User: The target is a DUF4406 domain-containing protein.

Target sequence: MKKLFISQPMRGKSDEQIIAERRTAIQTAMHYLNEDVEVIDSFFKAAPHDAKPLWFLGKSLELLSTADVVYFADGWQDYRGCKIEHDCAEAYGIKIL

Starting antibody Fv, numbered sequentially along each chain: VH: EVQLVESGGGLVQPGGSLRLSCAASGFTFRDHKMHWVRQAPGKGLEWVGLIDNKDGSTIYDPKFQDRATISADNSKNTAYLQMNSLRAEDTAVYYCARLSDSENDYWGQGTLVTVSS VL: DIQMTQSPSSLSASVGDRVTITCRASRDIYKELNWYQQKPGKAPKVLIYYASKLIEGVPSRFSGSGSGTDYTLTISSLQPEDFATYYCLQSFDPPLTFGQGTKVEIK

Expert: All structures and binding outcomes here are computed, and none has been tested by experiment.

User: What does HC S102R + LC R27V do to the starting design?

Expert: It underperforms badly in silico. Originally, HC S102 in CDR-H3 rests against the target's D15 and E16 and hydrogen bonds to the E16 backbone, while LC R27 in CDR-L1 forms a salt bridge with the target's D36. Valine cannot make that bridge, and arginine may be too large for the serine's place. The variant has no reliable pose to tell these effects apart, and the start remains the parent sequence.

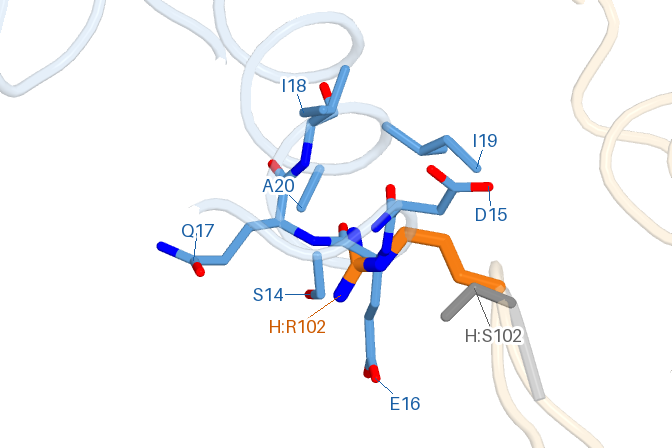
HC S102R is overlaid on the earlier pose near D15, E16 and I19, with the old side chain gray, the new one orange and target residues blue. In every panel, a dashed line is a polar contact in that particular model; the text counts only contacts that most of the models share.

User: How about HC N53T + HC D101F?

Expert: Predicted affinity is higher, so both swaps enter the parent sequence. Position HC 53, in CDR-H2, makes no stable contact before or after. HC D101 lies against the target's E16 and I19 and pairs with its R23, whereas phenylalanine only grazes I19. The HC S102 hydrogen bond and a salt bridge from LC K53 to the target's D15 also disappear. Removing an acid beside E16 might ease repulsion, but the contacts do not really explain the gain.

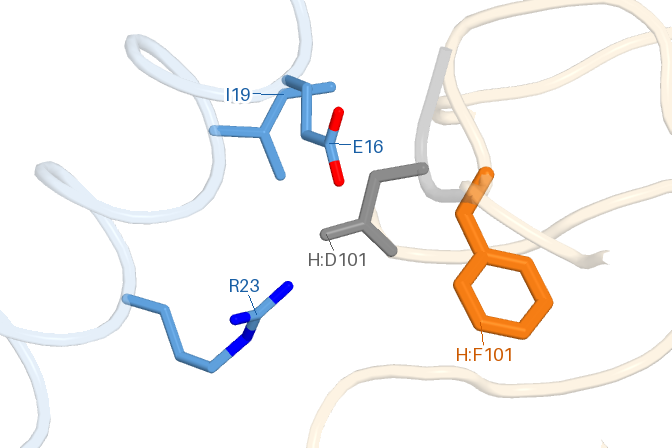
HC D101F is shown with target residues E16, I19 and R23.

User: And LC D28N + LC P94K?

Expert: This pair is expected to help and is carried forward. LC D28 brushes the target's V37, while the asparagine has no lasting contact, and neither residue at LC 94 in CDR-L3 engages the target. Both swaps make the binder less negative, which could suit an acidic patch, though no new contact accounts for the result.

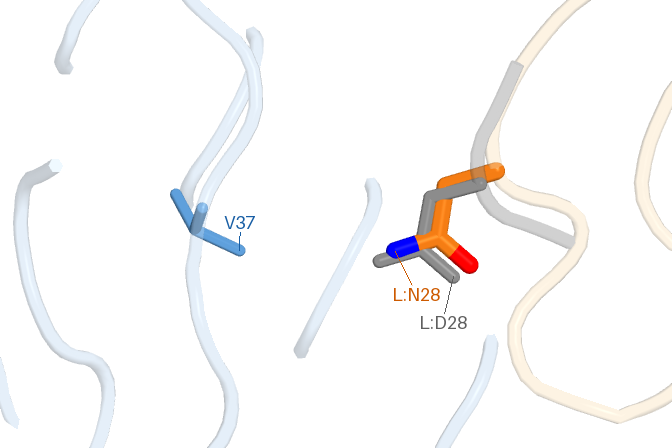
LC D28N is shown with target residue V37.

User: What happens with LC D93Y + LC L96Y?

Expert: It outperforms the parent sequence in silico, and both swaps are kept. In CDR-L3, LC D93 only skims the target's Q27, but tyrosine settles against M30 on the same helix. Neighboring LC F92 gives up its contact and backbone hydrogen bond with Q27, and LC 96 makes no stable contact either way. An aromatic ring against methionine is a plausible source of the gain, although the swaps are not separated.

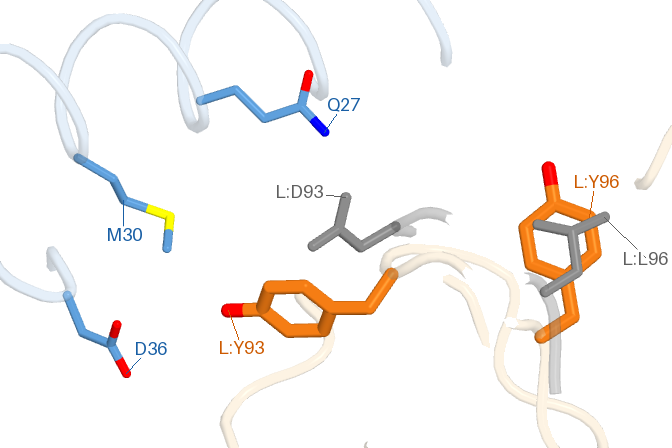
LC D93Y and LC L96Y are shown with target residues Q27, M30 and D36.

User: What does LC Y30S + LC Y93F give?

Expert: Predicted affinity is much lower, so the parent sequence stands. LC Y30, in CDR-L1, covers the target's I26, V37 and V39 and hydrogen bonds to the V37 backbone. Serine retains only a faint touch on I26. LC F93 still meets the target's M30, while LC F92 shifts from M30 to Q27 and LC K53 regains its bridge to D15. Uncovering the hydrophobic patch under LC Y30 looks like the main cost.

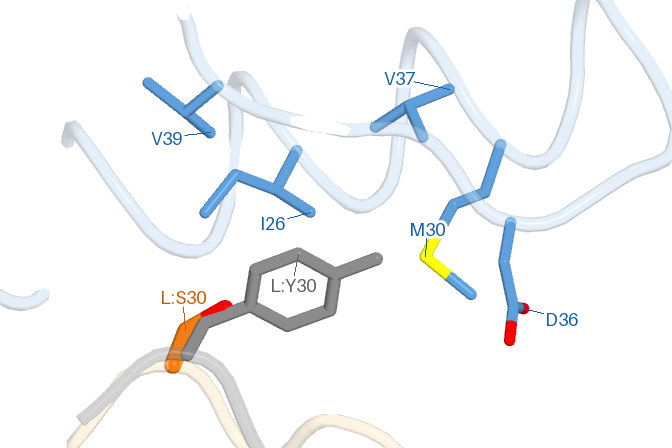
LC Y30S is shown with target residues I26, M30, V37 and V39.

User: How does HC S102R + LC Y30N fare?

Expert: It is predicted to impair binding severely and is dropped. The antibody adopts a different pose, in which HC R102 hydrogen bonds to the backbone of the target's Y32, instead of lying by D15 and E16. LC N30 holds none of the tyrosine's contacts. A small polar amide is probably a poor cover for isoleucine and valine.

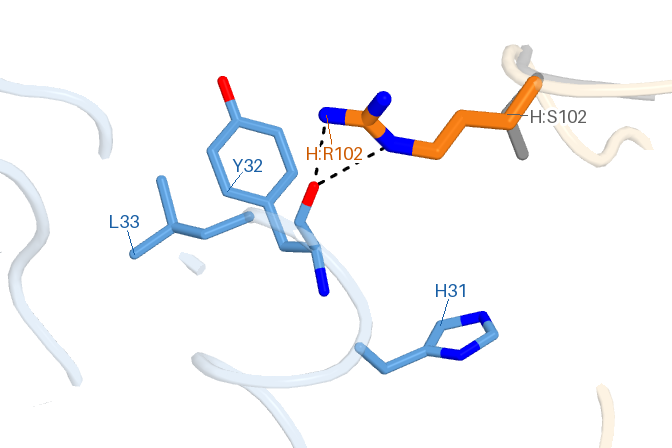
HC S102R is shown near target residues H31, Y32 and L33, with the old binder overlaid on the new pose.

User: What about HC H32Y + HC S102D?

Expert: The pair is expected to hurt and is not kept. HC 32, in CDR-H1, has no stable contact as either residue. HC D102 preserves the serine's contacts with the target's D15 and E16 and adds a hydrogen bond to the E16 backbone, but it also brings a negative charge close to E16. That repulsion may outweigh the bond, even though HC E103 no longer sits close to the same glutamate.

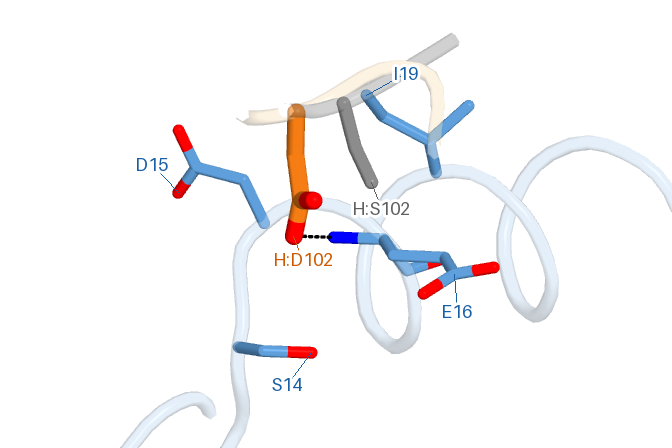
HC S102D is shown with target residues D15, E16 and I19.

User: And LC E32L + LC Y50Q?

Expert: This falls far below the parent sequence in silico and is set aside. LC E32, in CDR-L1, forms a salt bridge with the target's R23 and touches I19, which LC Y50 in CDR-L2 also leans on. No dependable pose emerges for the variant. Losing the charge pair and the aromatic ring together plausibly loosens the hold on this helix.

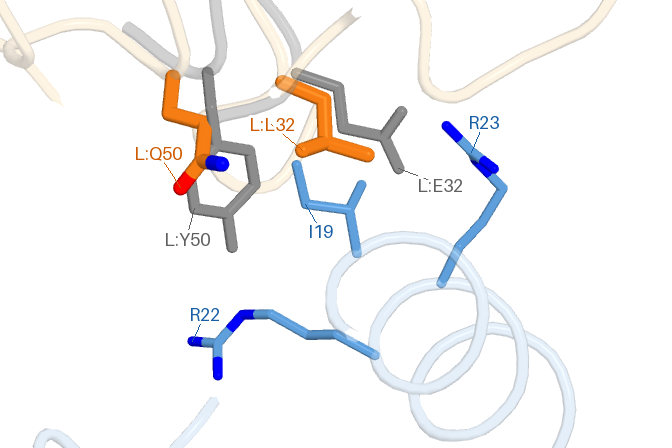
LC E32L and LC Y50Q are shown with target residues I19, R22 and R23.

User: What comes of LC Y30G + LC E32V?

Expert: Predicted affinity drops sharply, leaving the parent sequence unchanged. Glycine has no side chain to cover the target's I26, V37 and V39, and valine has no charge to pair with R23. The model cannot place this variant with confidence, so either loss, or both, could be responsible.

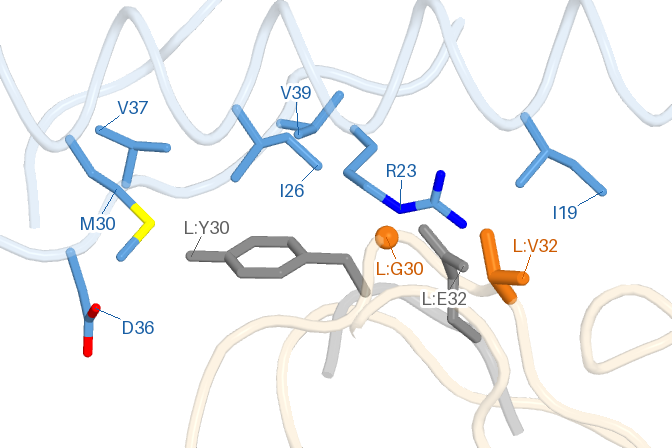
LC Y30G and LC E32V are shown with target residues I19, R23, I26, V37 and V39.

User: How does HC S102I + LC Y50R compare?

Expert: It is expected to hurt a great deal and is discarded. The pose is uncertain, so any explanation is inference. Isoleucine puts a branched, greasy group where serine meets the target's acidic D15 and E16. Arginine replaces the ring on I19 with a positive charge near the target's own R22.

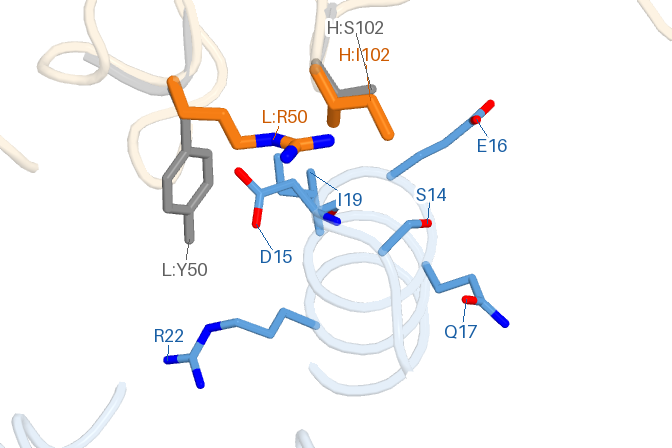
HC S102I and LC Y50R are overlaid on the earlier pose near target residues D15, E16, I19 and R22.

User: What about HC S102D + LC Y93I?

Expert: These swaps underperform in silico and are not adopted. HC D102 loses the serine's close fit and again sets its charge near the target's E16. LC I93 lacks the tyrosine's contact with M30 and only grazes Q27. LC F92 recovers its hydrogen bond to the target's Q27, but that apparently does not compensate.

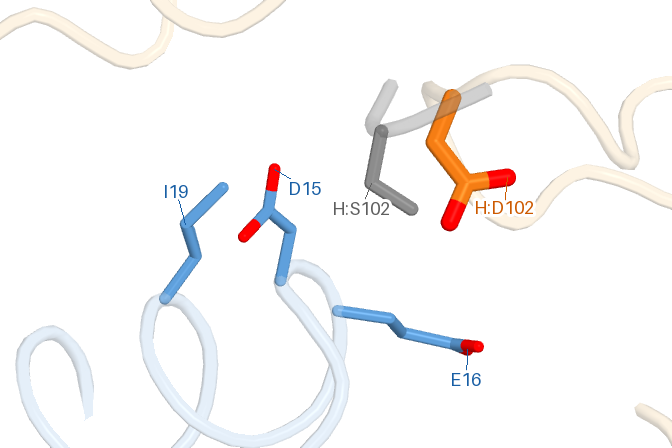
HC S102D is shown with target residues D15, E16 and I19.

User: And LC Y30F + LC Y50H?

Expert: Predicted affinity is lower, so the parent sequence holds. LC F30 still covers the target's I26, V37 and V39 and also reaches M30, but the hydrogen bond to the V37 backbone is gone. LC H50 stays on the target's I19 with a smaller ring. The loss is milder than in rounds with serine, asparagine or glycine at LC 30, suggesting that the ring does much of the work. The missing hydroxyl or the histidine could explain the remaining shortfall.

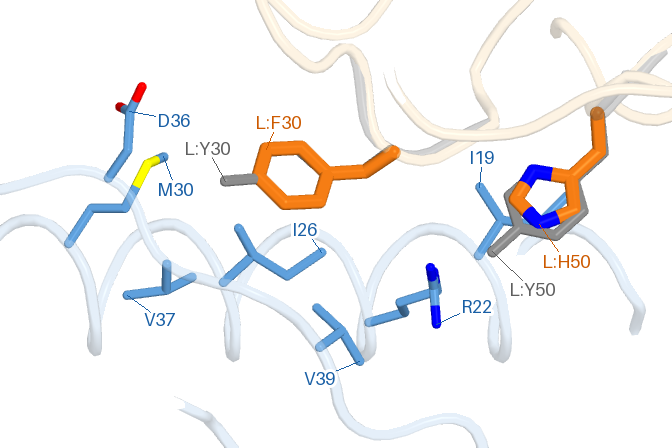
LC Y30F and LC Y50H are shown with target residues I19, I26, M30, V37 and V39.

User: What does HC S102D + LC E32F do?

Expert: It is predicted to impair binding and goes no further. LC F32 lies against the target's I19 and R23, giving up the salt bridge. LC S91 gains a backbone hydrogen bond to R23, while LC F92 moves off that arginine and onto Q27. A ring against arginine may partly stand in for the charge pair. HC D102 is once more beside the target's E16, so the cost cannot be assigned to the phenylalanine alone.

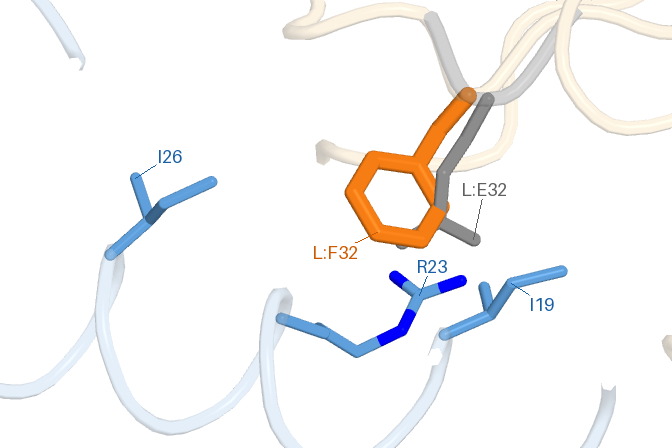
LC E32F is shown with target residues I19, R23 and I26.

User: How about HC S102R + LC R27K?

Expert: It underperforms by a wide margin in silico and is not retained. LC K27 preserves the salt bridge with the target's D36. HC R102 touches E16 without forming a bridge and loses D15, which LC K53 now pairs with, and LC E32 comes away from the target's I19. Since the lysine swap is conservative, suspicion falls on the arginine: its charge suits this acidic spot, but its size may not.

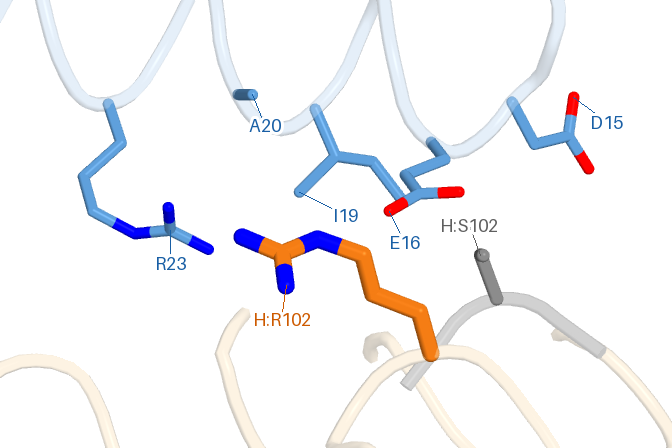
HC S102R is shown with target residues D15, E16, I19 and R23.

User: And HC S102H + LC E32Q?

Expert: Much lower affinity is predicted, and the parent sequence stays. Glutamine keeps the shape of LC E32 but lacks its charge for the target's R23, while histidine adds bulk beside D15 and E16. Both are plausible costs, though there is no trustworthy pose to check them against.

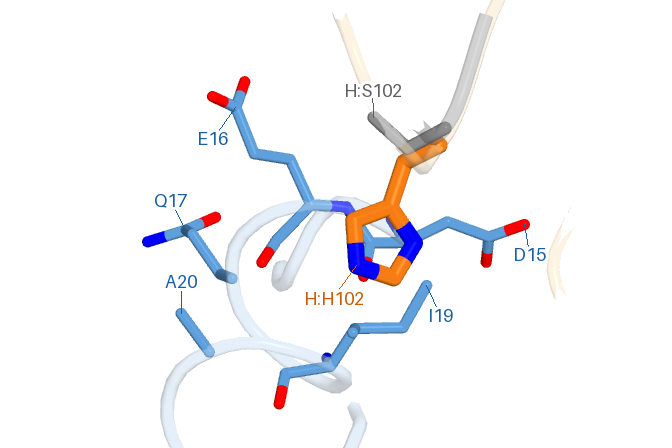
HC S102H is overlaid on the earlier pose near target residues D15, E16 and I19.

User: What happens with LC S91F + LC Y93D?

Expert: This is expected to hurt substantially and is left behind. LC S91, in CDR-L3, has only a glancing contact with the target's R23. Phenylalanine reaches I19 instead, but LC E32 loses its own contact there and HC S102 leaves D15, which hints at crowding. Restoring aspartate at LC 93 also trades the contact with the target's M30 for a light touch on Q27.

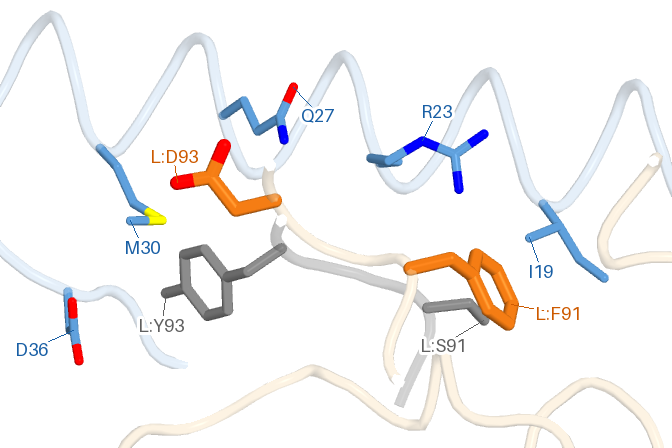
LC S91F and LC Y93D are shown with target residues I19, R23, Q27 and M30.

User: What does HC S102G + LC Y50W give?

Expert: Predicted affinity is about the same, so the parent sequence is not replaced. HC G102 only brushes the target's D15, E16 and I19, while LC W50 keeps the tyrosine's contact with I19 and extends to R22. LC K53 regains its bridge to D15, and LC F92 its hydrogen bond to Q27. Both swaps may be tolerated, or a gain from one may offset a loss from the other.

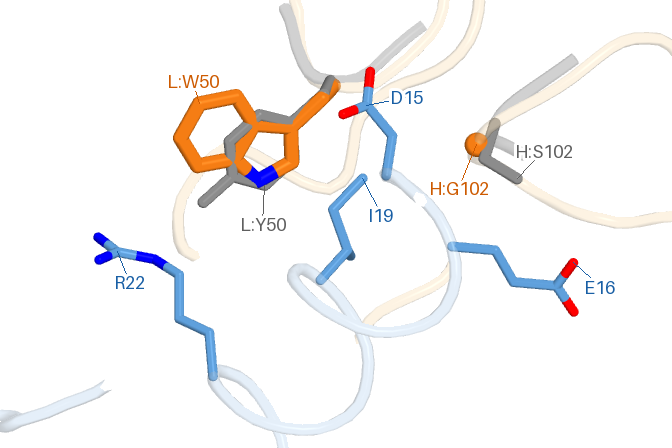
HC S102G and LC Y50W are shown with target residues D15, E16, I19 and R22.

User: And LC Y49R + LC Y50D?

Expert: The pair is predicted to impair binding heavily and is not taken up. LC Y49, a framework residue, hydrogen bonds to the target's D15 and lies against both D15 and I19, with LC Y50 also on I19. The variant yields no convincing pose. Although the new charges could in principle pair with the target's D15 and R22, they probably make poor replacements for rings around an isoleucine.

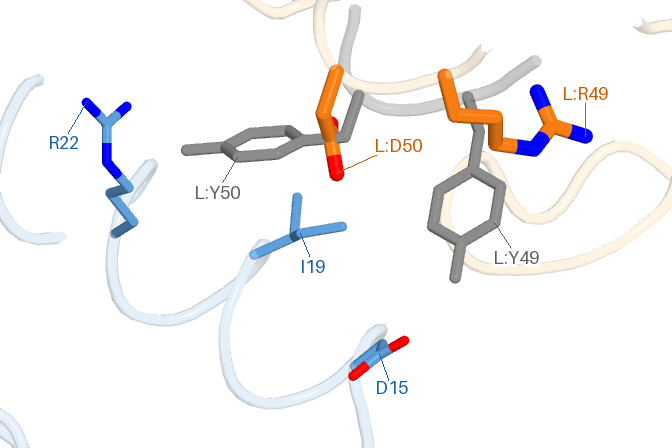
LC Y49R and LC Y50D are shown with target residues D15, I19 and R22.

User: Which design comes out best overall?

Expert: The parent sequence carrying HC N53T + HC D101F + LC D28N + LC P94K + LC D93Y + LC L96Y. It far outperforms the start in silico, and its interface is predicted with confidence.

Final sequence: VH: EVQLVESGGGLVQPGGSLRLSCAASGFTFRDHKMHWVRQAPGKGLEWVGLIDTKDGSTIYDPKFQDRATISADNSKNTAYLQMNSLRAEDTAVYYCARLSFSENDYWGQGTLVTVSS VL: DIQMTQSPSSLSASVGDRVTITCRASRNIYKELNWYQQKPGKAPKVLIYYASKLIEGVPSRFSGSGSGTDYTLTISSLQPEDFATYYCLQSFYKPYTFGQGTKVEIK

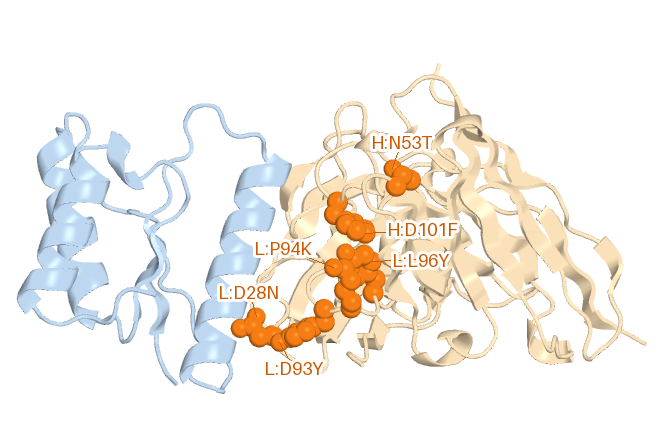
The whole final complex is shown with the target pale blue, the binder pale orange and the side chains that differ from the start as orange spheres.

User: So what does this target want from a binder?

Expert: The predictions favor an interface carried mainly by light-chain aromatics. They point to tyrosine at LC 30, covering the target's I26, V37 and V39 and hydrogen bonding to the V37 backbone. LC Y49 and a large ring at LC 50, tyrosine or perhaps tryptophan, flank the target's I19. LC F92 lies along R23, I26 and M30, and LC Y93 adds to the cover on M30.

Around those rings, the favored design has glutamate at LC 32 for the target's R23, a basic side chain at LC 27 for D36, and a small, neutral residue at HC 102 beside D15 and E16.

The predictions argue against bulky or acidic residues at HC 102, non-aromatic replacements at LC 30, 49, 50 and 93, removing the charge at LC 32, and possibly bulk at LC 91. Because every round changes two positions, these preferences are inferred from patterns across rounds rather than from isolated swaps.